An arginine on a loop near the N terminus marked the site on the target, a glycosyl transferase from Bacillales. Hydrophobic and aromatic residues followed it along the loop, and a helical stretch bearing glutamates completed the surface.

Target sequence: MEVRLFYRTQRDLATALNQLVDAYWQEEIKEDELIEGIKSMYEHNQEKLIKNNEFTKVVQQQSGKRRLAIVGKILEKEIG

Starting antibody Fv: VH: QVQLQESGPGLVKPSQTLSLTCSFSGFSLSTPVVAVGWIRQPSGKGLEWLAYIYGDDDKWYNPSLKSRLTISKDTSKNQVSLKITSVTAADTAVYFCARIGSISFDYWGQGTLVTVSS VL: DIQMTQSTSSLSASVGDRVTITCRASQRVKSYLAWYQQKPGKAVKLLIYYASRLHSGVPSRFSGSGSGTDYTLTISSLQQEDFATYFCQQKYKENLTFGQGTKLEIK

Residues were numbered sequentially along each chain, not by an antibody scheme, and the binder's are labelled heavy or light. All structures and effects on binding were computed, and none was measured.

The first variant changed heavy proline 32 to arginine in CDR-H1, where the proline made a backbone hydrogen bond to target Arg4. The predicted effect on binding was essentially null, so the starting design remained the parent sequence. Arginine kept the bond, probably because a main-chain contact asks little of the side chain.

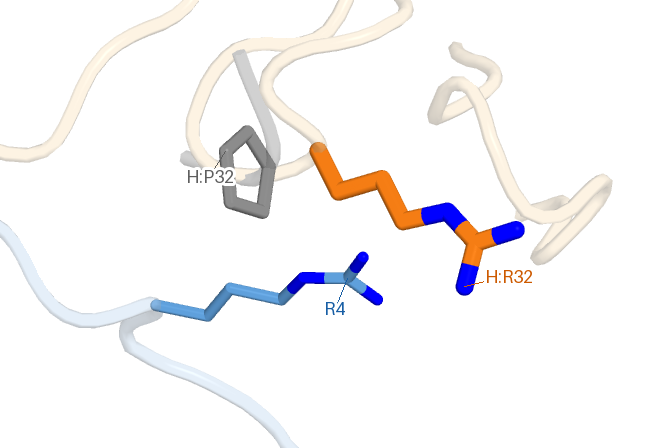
Heavy proline 32 to arginine beside target Arg4, with the old side chain gray, the new one orange and the target blue. The close-ups each come from a single predicted structure, whose polar contacts are dashed; the description keeps to bonds found in a majority of the models.

Heavy serine 102 to tryptophan was combined with light tyrosine 32 to asparagine and light tyrosine 92 to serine. The original residues hydrogen-bonded to target Glu2, Glu43 and Gln46, respectively, and both rings rested on the helix. Modelled association deteriorated sharply, and no reliable binding pose emerged. Crowding near target Glu2 and lost aromatic packing were both plausible causes.

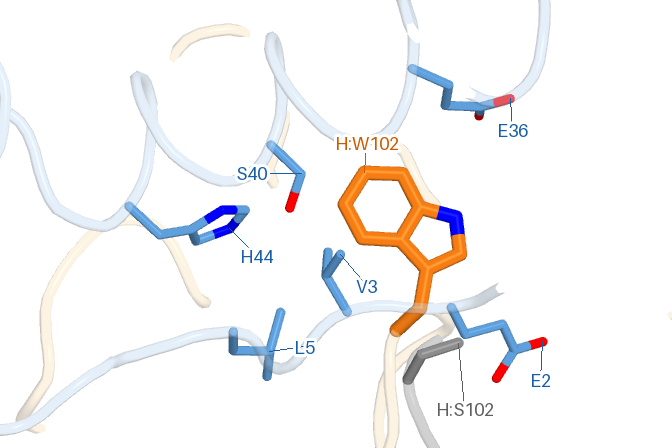
Heavy serine 102 to tryptophan among target Glu2, Val3, Leu5, Glu36, Ser40 and His44.

Next came heavy proline 32 to aspartate, heavy aspartate 56 to glutamine and light glutamate 94 to arginine. Both heavy residues bonded to target Arg4, the aspartate through a salt bridge, while the glutamate paired with target Lys48. The set badly hurt predicted binding, leaving the antibody's placement uncertain. It removed two charge pairs and may have introduced repulsion with the lysine.

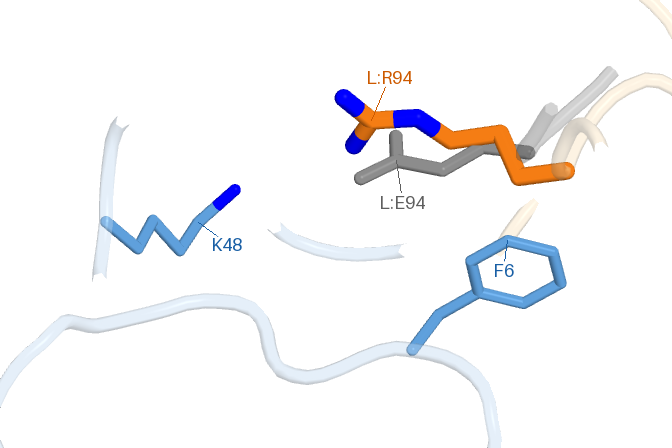
Light glutamate 94 to arginine near target Phe6 and Lys48.

Light glutamate 94 to proline altered only the CDR-L3 residue that met target Phe6 and Lys48. In simulations, this variant was predicted to bind less favorably than the parent sequence. Proline still lay against Phe6 but could not form the salt bridge, which suggested that the charge mattered, although a stiffer loop could also have contributed.

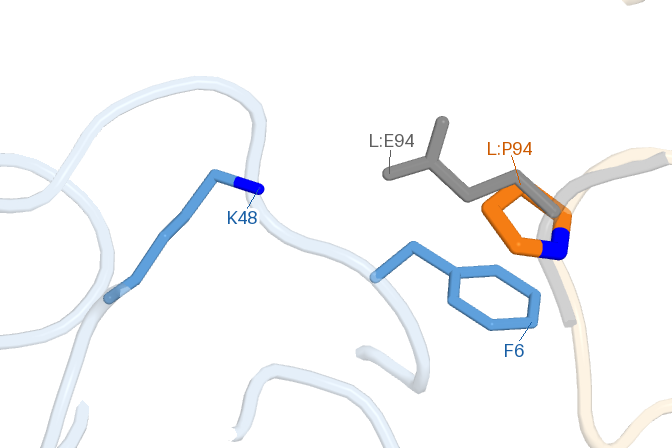
Light glutamate 94 to proline near target Phe6 and Lys48.

Another variant joined heavy aspartate 58 to glycine, light tyrosine 32 to methionine and light leucine 96 to phenylalanine. On the target, the aspartate bridged Arg4 and Arg8, the tyrosine covered Glu43 and His44, and the leucine touched Phe6. The computed verdict was strongly unfavorable. No dependable pose was found, so the loss of an acid serving two arginines was only one candidate explanation.

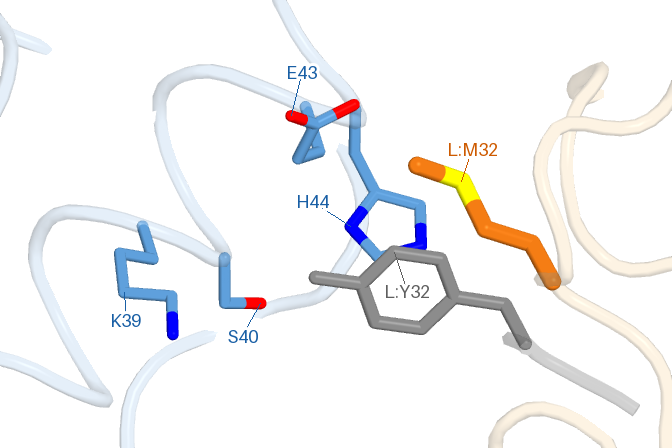
Light tyrosine 32 to methionine facing target Lys39, Ser40, Glu43 and His44.

Heavy proline 32 to asparagine, light tyrosine 32 to phenylalanine and light leucine 96 to threonine replaced residues contacting target Arg4, the helix and Phe6, respectively. Together they weakened predicted binding. Asparagine preserved the backbone bond, and phenylalanine lay against target Glu43, His44 and Gln46 but lacked the hydroxyl that had bonded to Glu43. Threonine made no lasting contact, and light Lys91 lost its backbone bond to target His44. These losses may have added up.

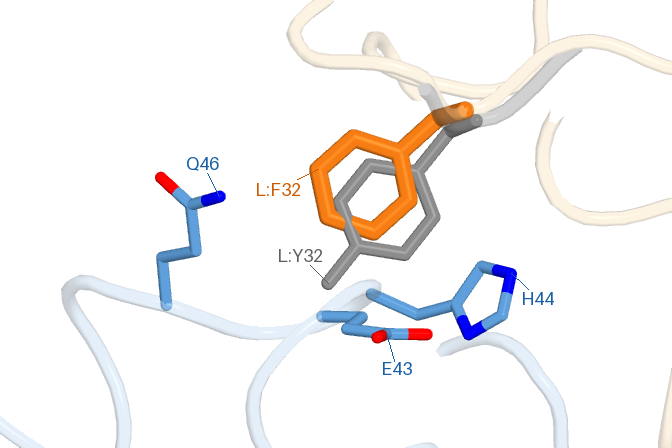
Light tyrosine 32 to phenylalanine with target Glu43, His44 and Gln46, the old binder overlaid on the new pose.

Heavy tyrosine 54 to glutamine accompanied light lysine 91 to tryptophan and light leucine 96 to serine. The old side chains rested on target Arg4, Leu5 and Phe6, in that order. The predicted effect on binding was very unfavorable, and the complex could not be modelled with confidence. Stripping two packing contacts while inserting a large ring may have spoiled the fit to the loop.

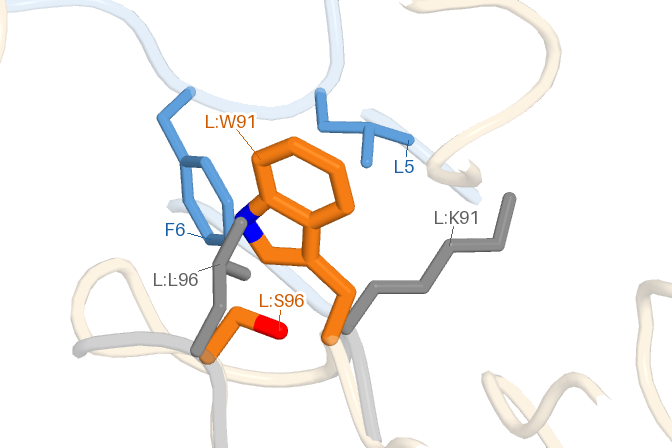
Light lysine 91 to tryptophan and leucine 96 to serine, overlaid on the earlier pose beside target Leu5 and Phe6.

Light lysine 91 to serine shortened a CDR-L3 residue that leaned on target Leu5 and made a backbone hydrogen bond to target His44. Modelled association improved, and this variant became the parent sequence. The bond survived, while the Leu5 contact disappeared, as did that of light Leu96 with target Phe6. The contacts did not explain the gain, though serine may have avoided the cost of burying a long, charged side chain beside a leucine.

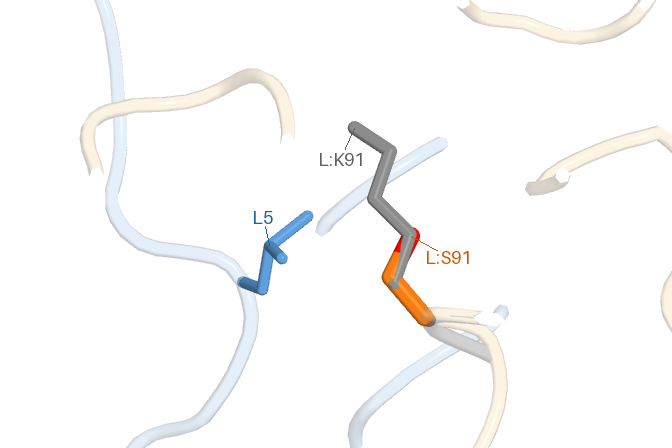
Light lysine 91 to serine beside target Leu5.

Three heavy mutations followed: valine 33 to tryptophan, tyrosine 54 to glutamine and aspartate 58 to arginine. On the target, the valine touched Glu2 and Val3, the tyrosine supported Arg4, and the aspartate paired with Arg4 and Arg8. The combination severely hurt predicted binding and gave no trustworthy pose. A positive charge facing two arginines was a likely liability, though it was not tested alone.

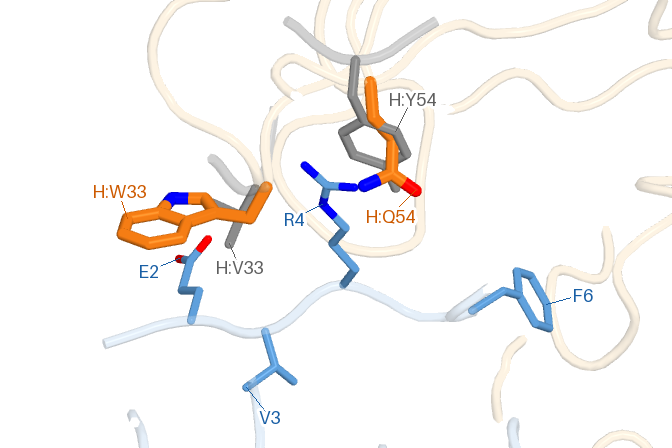
Heavy valine 33 to tryptophan and tyrosine 54 to glutamine, overlaid on the earlier pose with target Glu2, Val3, Arg4 and Phe6.

Heavy tryptophan 60 to isoleucine replaced the CDR-H2 ring that spanned target Phe6, Tyr7 and Arg8. In simulations, the variant was predicted to bind far less favorably than the parent sequence. Isoleucine only grazed Arg8, and light Tyr92 lost its hydrogen bond to target Gln46. The broad, flat indole apparently covered a length of loop that a small branched side chain could not.

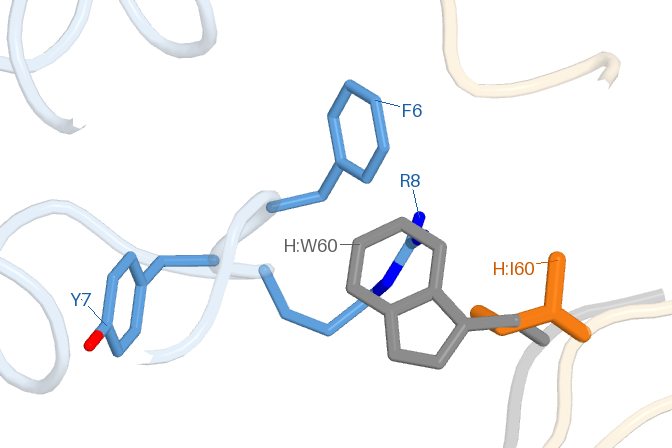
Heavy tryptophan 60 to isoleucine against target Phe6, Tyr7 and Arg8.

Heavy aspartate 56 to threonine changed a CDR-H2 residue that formed a salt bridge with target Arg4. The computed call on binding was unfavorable. Threonine offered Arg4 a neutral hydrogen bond, while heavy Asp58 lost its salt bridge to target Arg8 and sat near the like charge of target Asp12. A polar group therefore seemed an incomplete substitute for the acid.

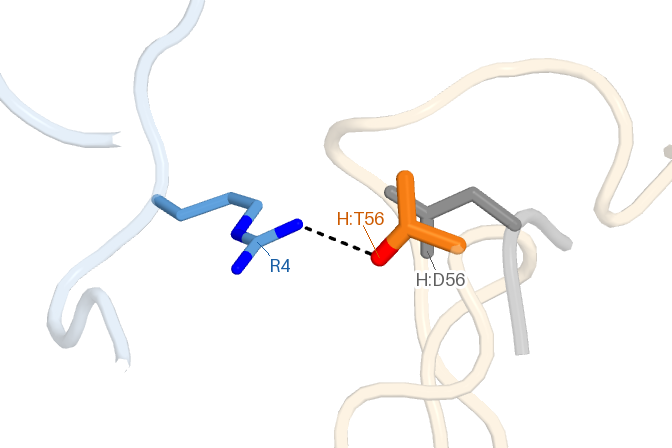
Heavy aspartate 56 to threonine beside target Arg4.

Heavy tyrosine 54 to valine was tested with heavy serine 102 to glutamate and light tyrosine 50 to threonine. Previously these positions had packed against target Arg4, hydrogen-bonded to target Glu2 and brushed target Lys39, respectively. The mutations greatly weakened predicted binding, and no convincing arrangement was found. An acid facing Glu2 could have been repelled, and valine offered Arg4 less surface than a ring.

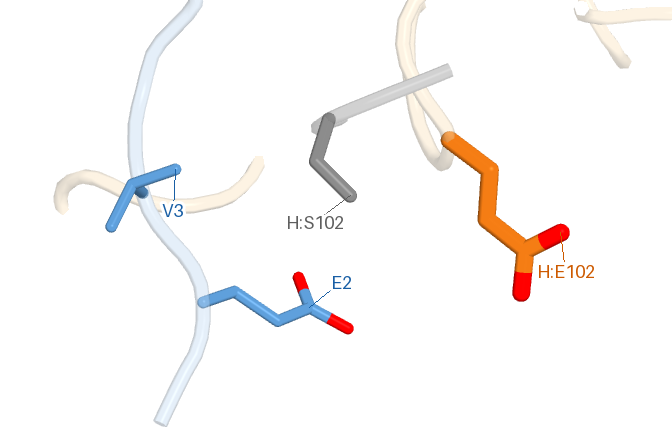
Heavy serine 102 to glutamate near target Glu2 and Val3.

Heavy isoleucine 100 to leucine reshaped a CDR-H3 residue that had no persistent contact with the target. The predicted effect on binding was favorable, and the mutation was carried forward. Leucine lightly touched target Leu5, and light Ser91 now packed against that residue too. Moving the branch one carbon outward probably allowed a closer fit around this hydrophobic side chain.

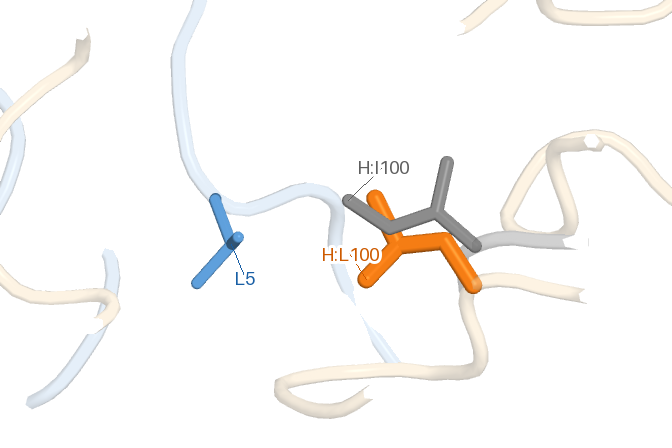
Heavy isoleucine 100 to leucine beside target Leu5.

Heavy valine 33 to glycine removed the side chain lying against target Glu2 and Val3. Modelled association seemed to hold, and the parent sequence was retained. Glycine only skimmed the loop, and the lost contacts included the bond from heavy Pro32 to target Arg4. New ones may have compensated, since heavy Val34 packed against target Glu2 and heavy Ser102 hydrogen-bonded to it.

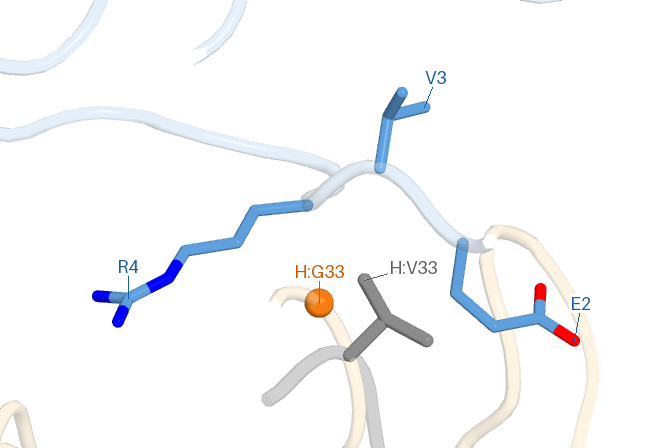
Heavy valine 33 to glycine near target Glu2, Val3 and Arg4.

Next was heavy serine 102 to leucine, at a CDR-H3 position that sat against target Glu2. It hurt predicted binding severely, and the antibody could not be placed reliably. As a single mutation, it suggested that this spot needed a small polar residue, in keeping with the variants that had put tryptophan or glutamate there.

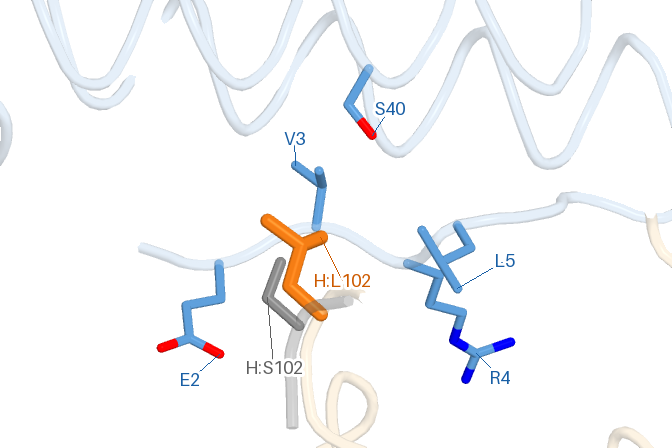
Heavy serine 102 to leucine among target Glu2, Val3, Arg4, Leu5 and Ser40.

Heavy valine 33 to isoleucine added one carbon to the side chain touching target Glu2 and Val3. From simulations, the variant was expected to bind about as favorably as the parent sequence, and it was not adopted. Isoleucine made the same contacts, so the extra carbon apparently found little more to cover.

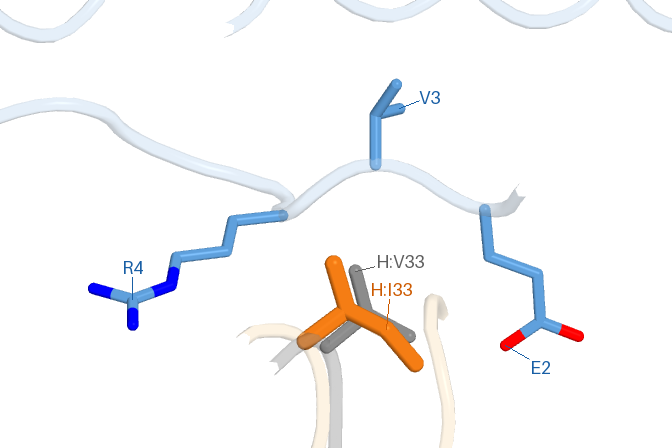
Heavy valine 33 to isoleucine near target Glu2, Val3 and Arg4.

Heavy valine 33 to histidine was combined with heavy lysine 59 to aspartate and heavy isoleucine 103 to tyrosine. On the target, the valine touched Glu2 and Val3, the lysine made a backbone bond to Arg8, and the isoleucine met Leu5. The set strengthened predicted binding and was kept. Histidine and aspartate preserved the earlier contacts, tyrosine traded Leu5 for a hydrogen bond to target Glu36, and heavy Ser102 gained one to target Glu2. The new bonds and a negative charge near Arg8 may each have helped, but no variant separated their effects.

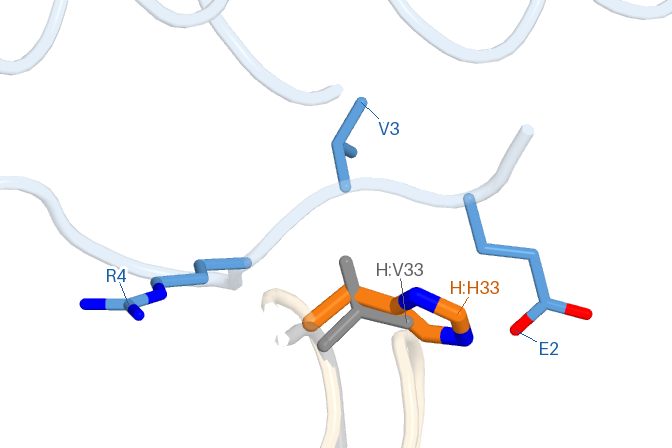
Heavy valine 33 to histidine near target Glu2, Val3 and Arg4.

That variant was the best overall, differing from the start at light Ser91 and heavy His33, Asp59, Leu100 and Tyr103. It had a confidently modelled interface and was predicted to bind far better than the starting design.

Final sequence: VH: QVQLQESGPGLVKPSQTLSLTCSFSGFSLSTPHVAVGWIRQPSGKGLEWLAYIYGDDDDWYNPSLKSRLTISKDTSKNQVSLKITSVTAADTAVYFCARLGSYSFDYWGQGTLVTVSS VL: DIQMTQSTSSLSASVGDRVTITCRASQRVKSYLAWYQQKPGKAVKLLIYYASRLHSGVPSRFSGSGSGTDYTLTISSLQQEDFATYFCQQSYKENLTFGQGTKLEIK

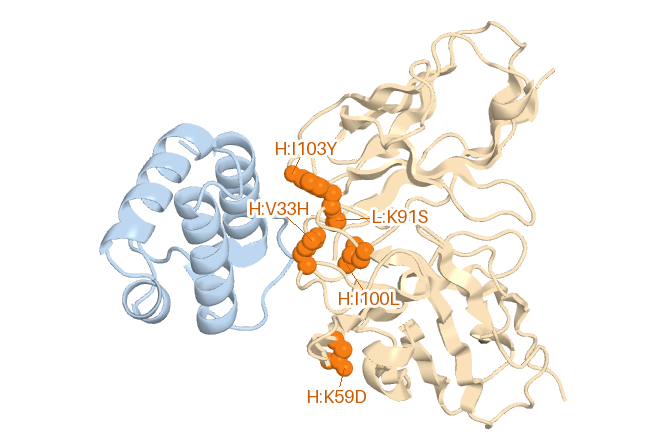
The final complex, with the target pale blue, the binder pale orange and side chains that differ from the start as orange spheres.

Along the target's loop, the predictions favored a broad aromatic at heavy 60 across Phe6, Tyr7 and Arg8, an acid at heavy 56 for Arg4, and a small polar residue at heavy 102 beside Glu2. Around target Leu5, they preferred serine at light 91 and leucine at heavy 100. Glutamate fared better than proline at light 94, although only its contact with target Phe6 persisted in the final model.

Support for other positions came only from combined mutations. These pointed to heavy Tyr54 and Asp58 at the target's arginines, and to tyrosines at light 32, light 92 and heavy 103 for hydrogen bonds to target Glu43, Gln46 and Glu36. Heavy 32 and 33 were comparatively tolerant. The predictions argued against shrinking heavy Trp60, enlarging heavy Ser102, placing a long side chain at light 91, or removing the acids that faced the target's arginines.